Scientist: The target is the bacilliredoxin SAOUHSC_01436, with this sequence: MNAYDAYMKEIAQQMRGELTQNGFTSLETSEAVSEYMNQVNADDTTFVVINSTCGCAAGLARPAAVAVATQNEHRPTNTVTVFAGQDKEATATMREFIQQAPSSPSYALFKGQDLVYFMPREFIEGRDINDIAMDLKDAFDENCK

The starting design is a 63-residue minibinder: SPPARRSNRRRRPLTPEDRARRRERFREHPDEFIRFLFRVAEDHGGDPRVLRQLFRRLAELAQ

Predicted structure:
Amino acid sequence: MNAYDAYMKEIAQQMRGELTQNGFTSLETSEAVSEYMNQVNADDTTFVVINSTCGCAAGLARPAAVAVATQNEHRPTNTVTVFAGQDKEATATMREFIQQAPSSPSYALFKGQDLVYFMPREFIEGRDINDIAMDLKDAFDENCK
Amino acid sequence: SPPARRSNRRRRPLTPEDRARRRERFREHPDEFIRFLFRVAEDHGGDPRVLRQLFRRLAELAQ
Repeated sequence: MNAYDAYMKEIAQQMRGELTQNGFTSLETSEAVSEYMNQVNADDTTFVVINSTCGCAAGLARPAAVAVATQNEHRPTNTVTVFAGQDKEATATMREFIQQAPSSPSYALFKGQDLVYFMPREFIEGRDINDIAMDLKDAFDENCK
Repeated sequence: SPPARRSNRRRRPLTPEDRARRRERFREHPDEFIRFLFRVAEDHGGDPRVLRQLFRRLAELAQ
């Protein structure tokens, strides 16, 4: 392993930490994703952040997700994340459950295994963080009771 | 019966109709929205840009 690879892993661990320190479970293998998603109950809600190293994930997607997951009155049963580009197999497996065009960063909300909300990158990038957070709040209020 | 509206929501972000519904809910429960957005701003350390956007959004919700 060269110095660049070690540096990039450290940066990625920091970005994972922004979510895992706020209640998100990081799913880092295909097996972890499959096991997690197949064990949820039909009435459980699962909020998924597709994490990314890009600037709009750092400035918008992760902060908005943390704000909503920790502040909203109605919250999903489960909060999880997969890291696009870093954990490629885990991300691909999660995308098999989502069944939307690949997008990172992005958000998904499930009820059981049914996708009930999806926000792709183009509706994150360039937006006001308050609008992203309010969109997520609406999705949580409608689906997480 | 057609639950098609719910299926459409799971495949795309907020629609203009959803935004109008949000304004209506804001009129009904303004304290809930204000409290929520203020907490978002606090999580950003009081960044002046985030605070300015917060006030603009509250003004728009109050239309």

What does the target site look like?

Colleague: It is mostly helical, taking in the target's Pro63 to Gln71 and Ile129 to Asp141, with a short strand and loops alongside. All structures and outcomes here come from computation rather than experiment.

Scientist: Each substitution is made in the binder's running best. What does Arg22 to Val, in helix 1, do?

Colleague: Computed binding goes down. Neither this candidate nor the start can be placed reliably on the target, so contacts offer no explanation.

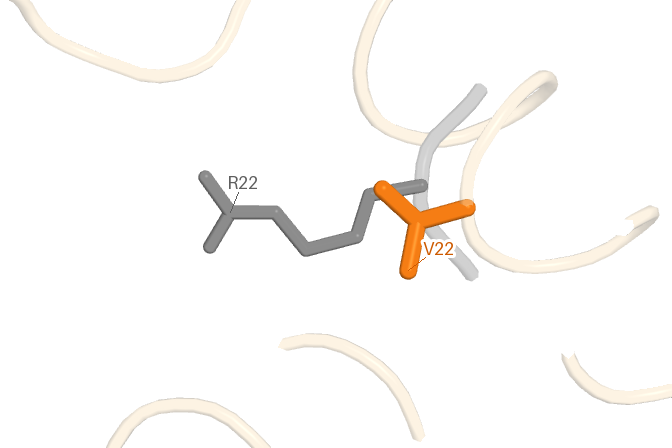
Arg22 to Val is shown with the old binder overlaid on the new pose, old side chain gray and new orange, with no target residue (blue in close-ups) near enough to draw. Here and below, any dashes link polar atoms that lie close in one sampled model; the text goes by what most predictions agree on, which may be fewer bonds.

Scientist: And Leu37 to Asp, in helix 2?

Colleague: It ranks worse. Aspartate replaces a nonpolar side chain with a charge and tends to destabilize helices, but with both poses uncertain, that is only a possible cause.

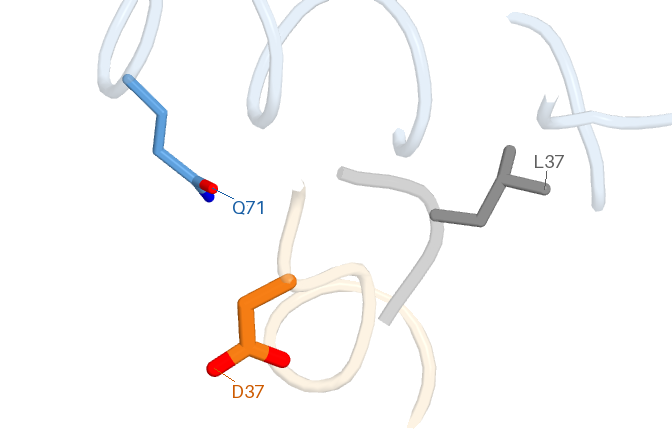
Leu37 to Asp appears with target Gln71, the old binder overlaid on the new pose.

Scientist: What about Arg10 to Gly in the loop, with Phe36 to Glu in helix 2?

Colleague: Predicted binding is weaker. There is no dependable pose, and the two effects cannot be separated.

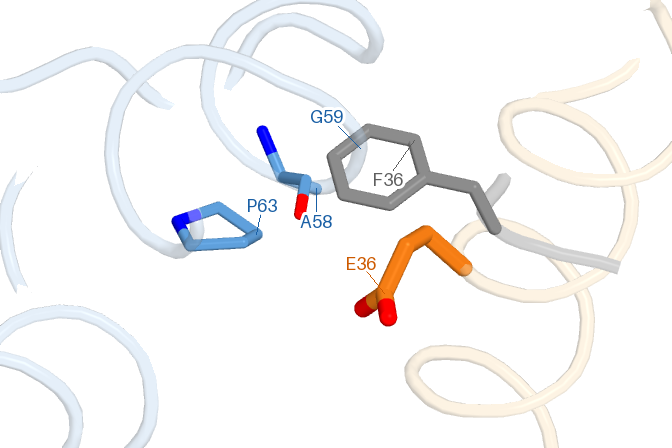
An overlay shows Phe36 to Glu with target Ala58, Gly59 and Pro63.

Scientist: How does Arg25 to Tyr fare in helix 1?

Colleague: It ranks about the same. Trading a charge for a ring leaves the binder's placement unresolved, and the start remains the running best.

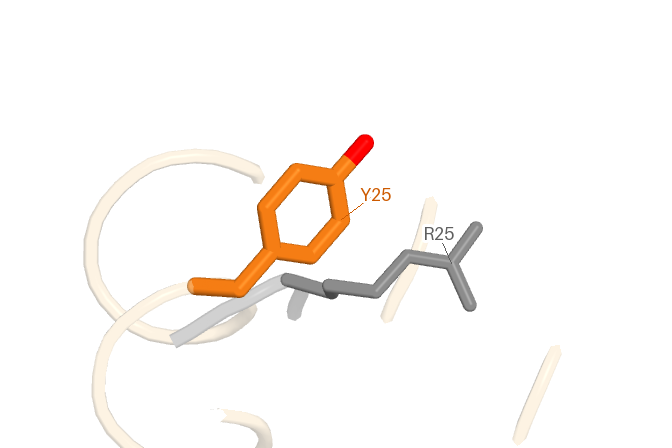
Arg25 to Tyr is overlaid, with no target residue in drawing range.

Scientist: Suppose the loop takes Arg6 to Phe, along with Phe36 to Gln.

Colleague: That candidate ranks worse, again without a trustworthy pose. Both pairs that make position 36 polar lose ground, which may reflect a preference for nonpolar side chains, though each also removes a loop arginine.

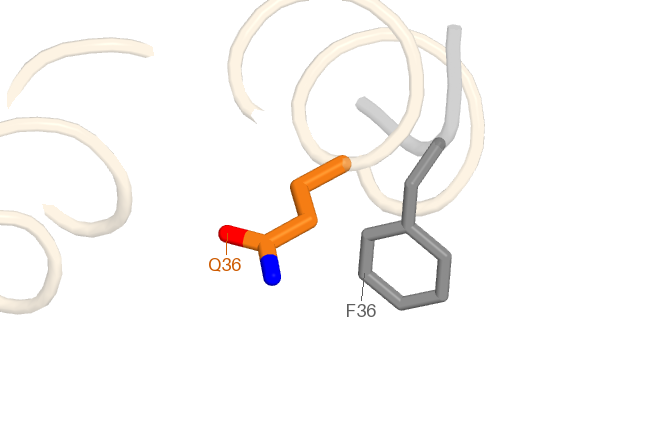
Phe36 to Gln is overlaid, with no target residue close enough to show.

Scientist: And Leu14 to Tyr, in the loop?

Colleague: Computed binding holds level. The pose is still uncertain, and the substitution is not kept.

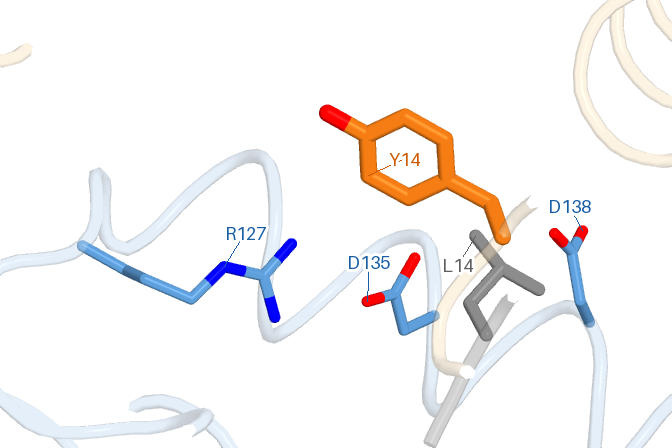
Leu14 to Tyr is shown with target Arg127, Asp135 and Asp138.

Scientist: What happens with Phe33 to Trp, in helix 2?

Colleague: Predicted binding is far stronger, and this becomes the running best. Where the phenylalanine version had no reliable placement, Trp33 now rests against the target's Met134 and Lys137. Its larger ring plausibly covers more of the methionine and the lysine's hydrocarbon stem, helping to fix the binder in place.

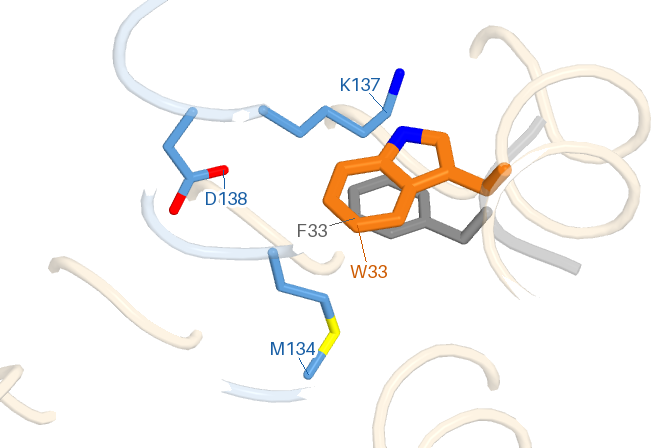
Phe33 to Trp is shown with target Met134, Lys137 and Asp138.

Scientist: On that background, what does Arg22 to Asn do?

Colleague: Computed binding goes down sharply. Arg22 lies against target Met134 and forms salt bridges with Asp135 and Asp138, while with asparagine the pose becomes uncertain. Like valine, asparagine is short and neutral, so this acidic patch seems to need arginine's reach and charge.

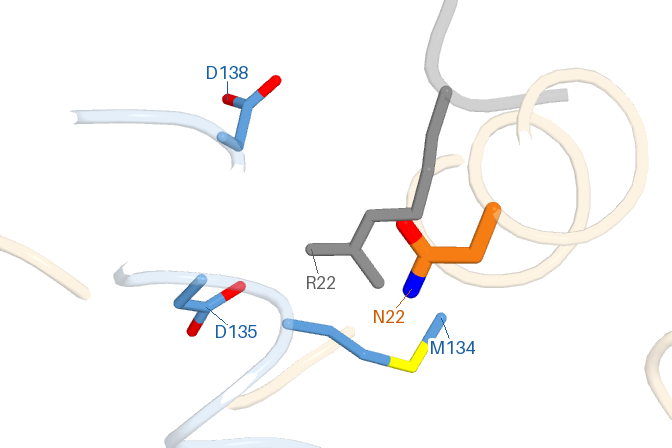
Arg22 to Asn appears with target Met134, Asp135 and Asp138.

Scientist: How about Arg6 to Trp, with Leu54 to Phe in helix 3?

Colleague: The pair ranks worse. Arg6's salt bridge to target Asp114 is lost, and tryptophan finds no lasting partner. Position 54 only grazes target Asn130 either way. The missing bridge may matter, but neither substitution is tested alone.

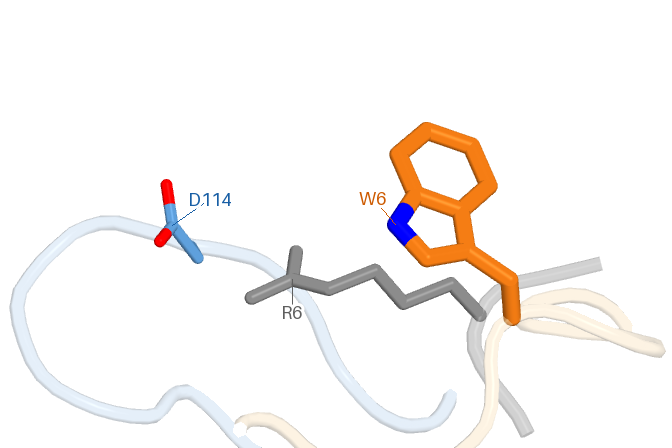
Arg6 to Trp is shown with target Asp114.

Scientist: And Pro13 to Met in the loop, with Glu32 to Arg in helix 2?

Colleague: Predicted binding weakens. Position 13 keeps its contact with target Phe123. Glu32 pairs with target Lys137 but sits near the like charges of Glu73 and Asp141, whereas arginine pairs with Glu73. Binder Arg11 also loses its close approach to target Arg127. Those charge changes look helpful, so the contacts do not explain the drop.

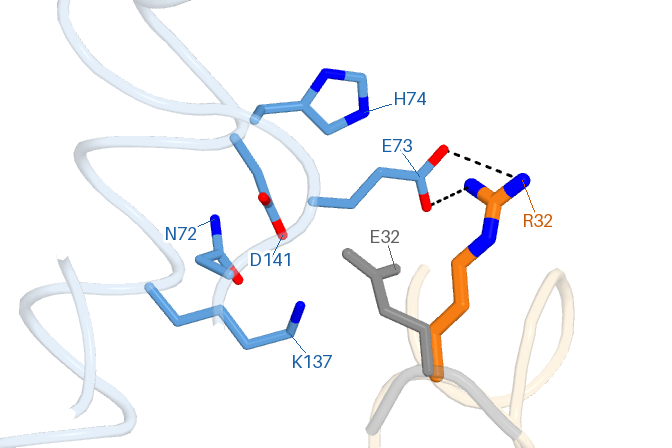
Glu32 to Arg appears with target residues including Glu73, Lys137 and Asp141.

Scientist: What comes of His44 to Asn in helix 2, plus Leu54 to Met?

Colleague: Computed binding goes up, and both are carried forward. His44 leans on target Ile129, while asparagine only brushes Ile129 and Pro63. Methionine, like leucine, hardly reaches target Asn130. These light contacts reveal neither why the pair helps nor which member matters.

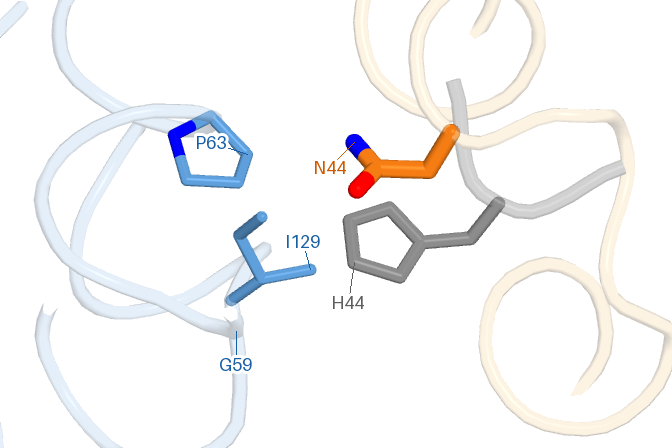
His44 to Asn is shown with target Gly59, Pro63 and Ile129.

Scientist: And next door, Asp43 to Leu?

Colleague: It ranks better and joins the running best. Aspartate merely skims the target's Ala67, Thr70 and Gln71, but leucine settles against Ala67 and Gln71. A nonpolar side chain probably suits alanine's methyl group and glutamine's stem better than a carboxylate, which is costly to take out of water.

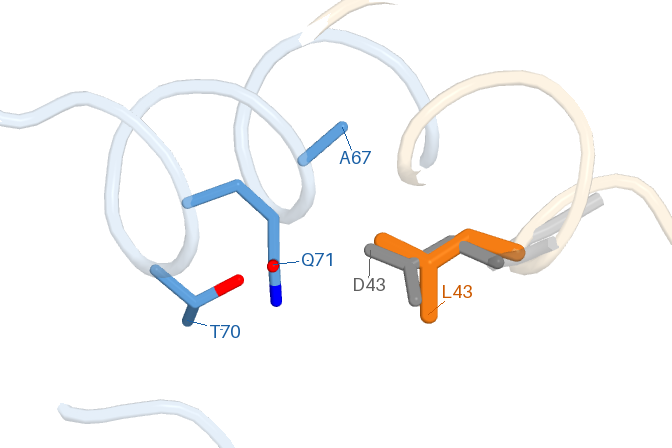
Asp43 to Leu appears with target Ala67, Thr70 and Gln71.

Scientist: What does Arg21 to Thr do in helix 1?

Colleague: Predicted binding is essentially unchanged, so Arg21 stays. Neither side chain holds a consistent target contact. Binder Arg11 gains packing against target Asp135, with no evident benefit.

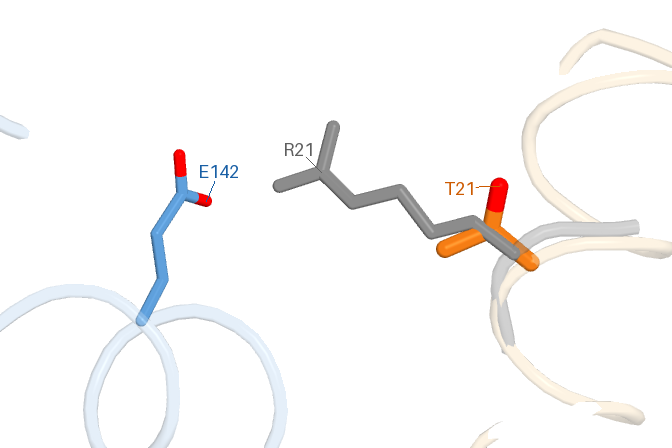
Arg21 to Thr is shown with target Glu142.

Scientist: And Ala4 to Gln, in the loop?

Colleague: The ranking holds steady, and alanine is retained. Neither residue engages the target persistently, which probably explains the indifference.

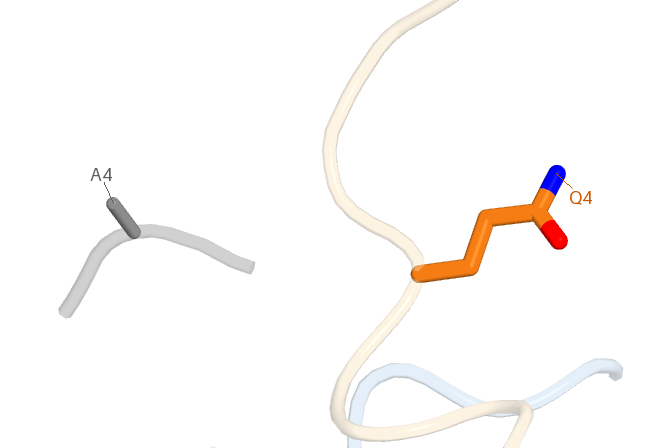
Ala4 to Gln is overlaid, with no target residue near enough to draw.

Scientist: What about Glu32 to Lys?

Colleague: Computed binding stays about level, so the running best keeps glutamate. The salt bridge switches from target Lys137 to Glu73, and the nearby like charges cease to be an issue. With target partners of both signs available, either charge may serve. That also cautions against blaming charge reversal for the earlier result with arginine.

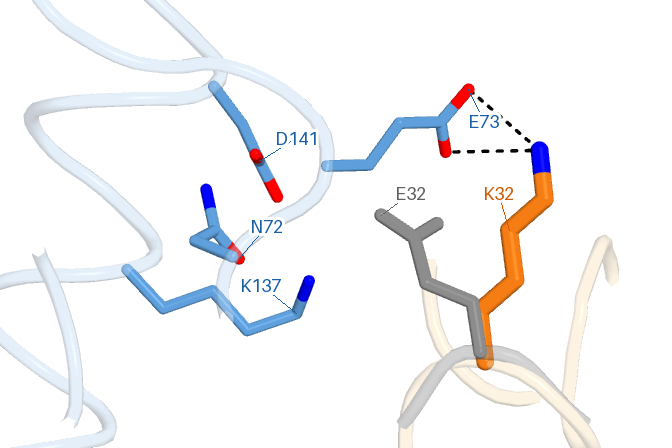
Glu32 to Lys appears with target Asn72, Glu73, Lys137 and Asp141.

Scientist: How does Arg5 to Leu do in the loop?

Colleague: It ranks much the same and is left behind. A glancing contact with target Gln99 gives way to one with Leu115, and presumably neither contributes much.

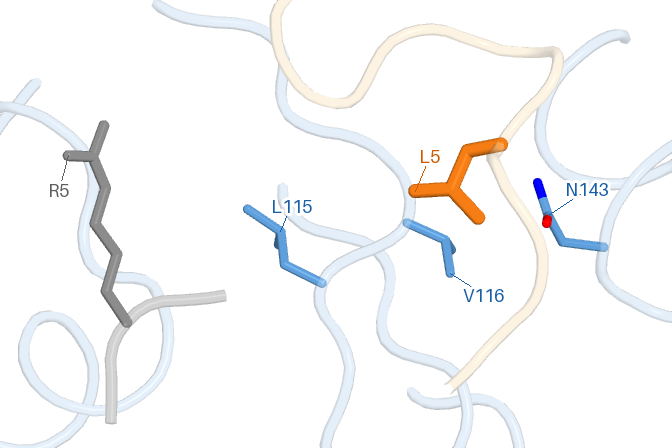
An overlay shows Arg5 to Leu with target Leu115, Val116 and Asn143.

Scientist: And Phe36 to Leu, with Gln53 to Ser in helix 3?

Colleague: Predicted binding is stronger, and both enter the running best. Leu36 keeps the phenylalanine's contacts with target Val68, Ala133 and Lys137, gives up Gln71 and Asn72, and adds Ala67. Gln53 simply rests on target Asp128, whereas serine hydrogen-bonds to Asp128 and Asn130.

Other contacts shift too. Binder Arg35 gains a salt bridge to target Glu73, and binder Leu37 now meets target Asn130. Against that, binder Val40 and Leu43 lose their packing on target Ala133 and Gln71 respectively, and binder Arg25 approaches the like charge of target Lys137. The smaller side chains may let the helices reseat, but the credit belongs to the pair.

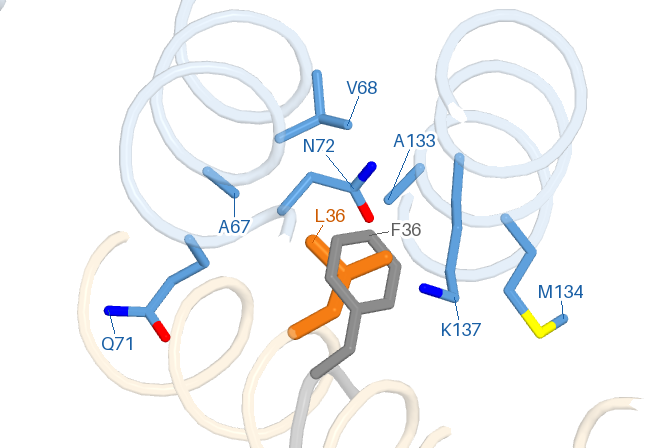
Phe36 to Leu is shown with target residues including Ala67, Val68, Ala133 and Lys137.

Scientist: What does Arg11 to Phe do in the loop?

Colleague: Computed binding is about unchanged, and arginine stays. Both residues lie against target Tyr117, Met119, Phe123 and Asp135. Phenylalanine forfeits the salt bridge to Asp135, but avoids the like charge of target Arg127 and adds a hydrogen bond between its backbone and that of target Phe118. The gains and loss may cancel.

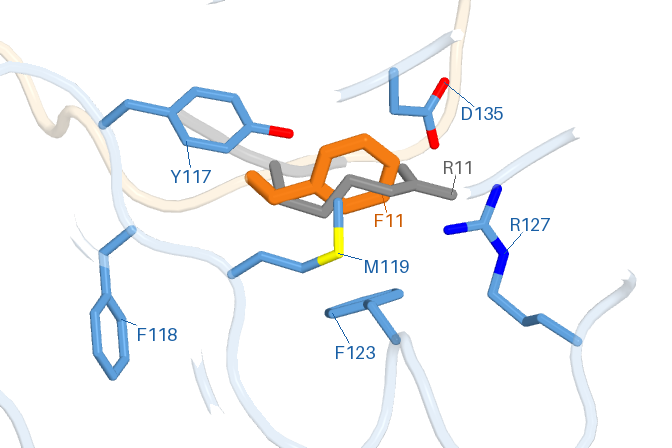
Arg11 to Phe appears with target Tyr117, Phe118, Met119, Phe123, Arg127 and Asp135.

Scientist: Which design ranks best overall?

Colleague: The one combining Phe33 to Trp, Phe36 to Leu, Asp43 to Leu, His44 to Asn, Gln53 to Ser and Leu54 to Met. It ranks far better than the start, and its interface is predicted with confidence. Its sequence is: SPPARRSNRRRRPLTPEDRARRRERFREHPDEWIRLLFRVAELNGGDPRVLRSMFRRLAELAQ

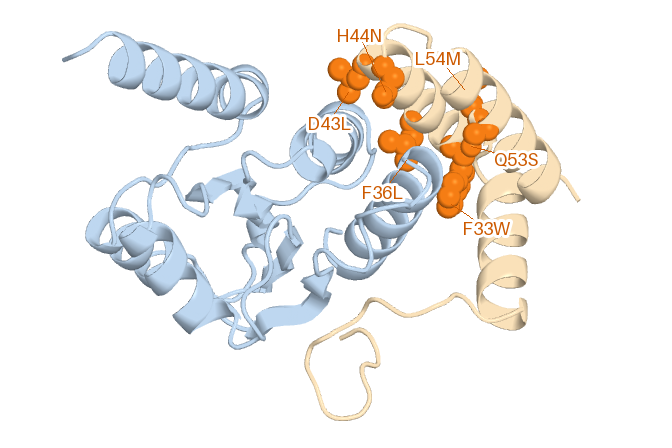
The whole final complex shows the target in pale blue, the binder in pale orange and the side chains that differ from the start as orange spheres.

Scientist: So what does this target want from a binder?

Colleague: The predictions favor a nonpolar face on helix 2. The clearest cases are tryptophan at 33, against target Met134 and Lys137, and leucine at 43, against target Val66 and Ala67. Binder Leu36, Leu37 and Val40 complete that face.

Around it, they favor arginines facing the target's acidic residues, above all Arg22 at Asp135 and Asp138. In the modelled complex, binder Arg25 also bridges to target Asp138 and Asp141, Arg35 to Glu73, and Arg57 to Asp128 and Asp131. A small polar serine at 53 supplies hydrogen bonds, though its benefit is seen only alongside Leu36, just as Asn44 and Met54 are supported only together.

The predictions argue against short neutral residues at 22 and aspartate at 37, and more tentatively against polar residues at 36. Binder positions 4, 5, 11, 21 and 32 tolerate the single substitutions tried, with no gain in predicted binding.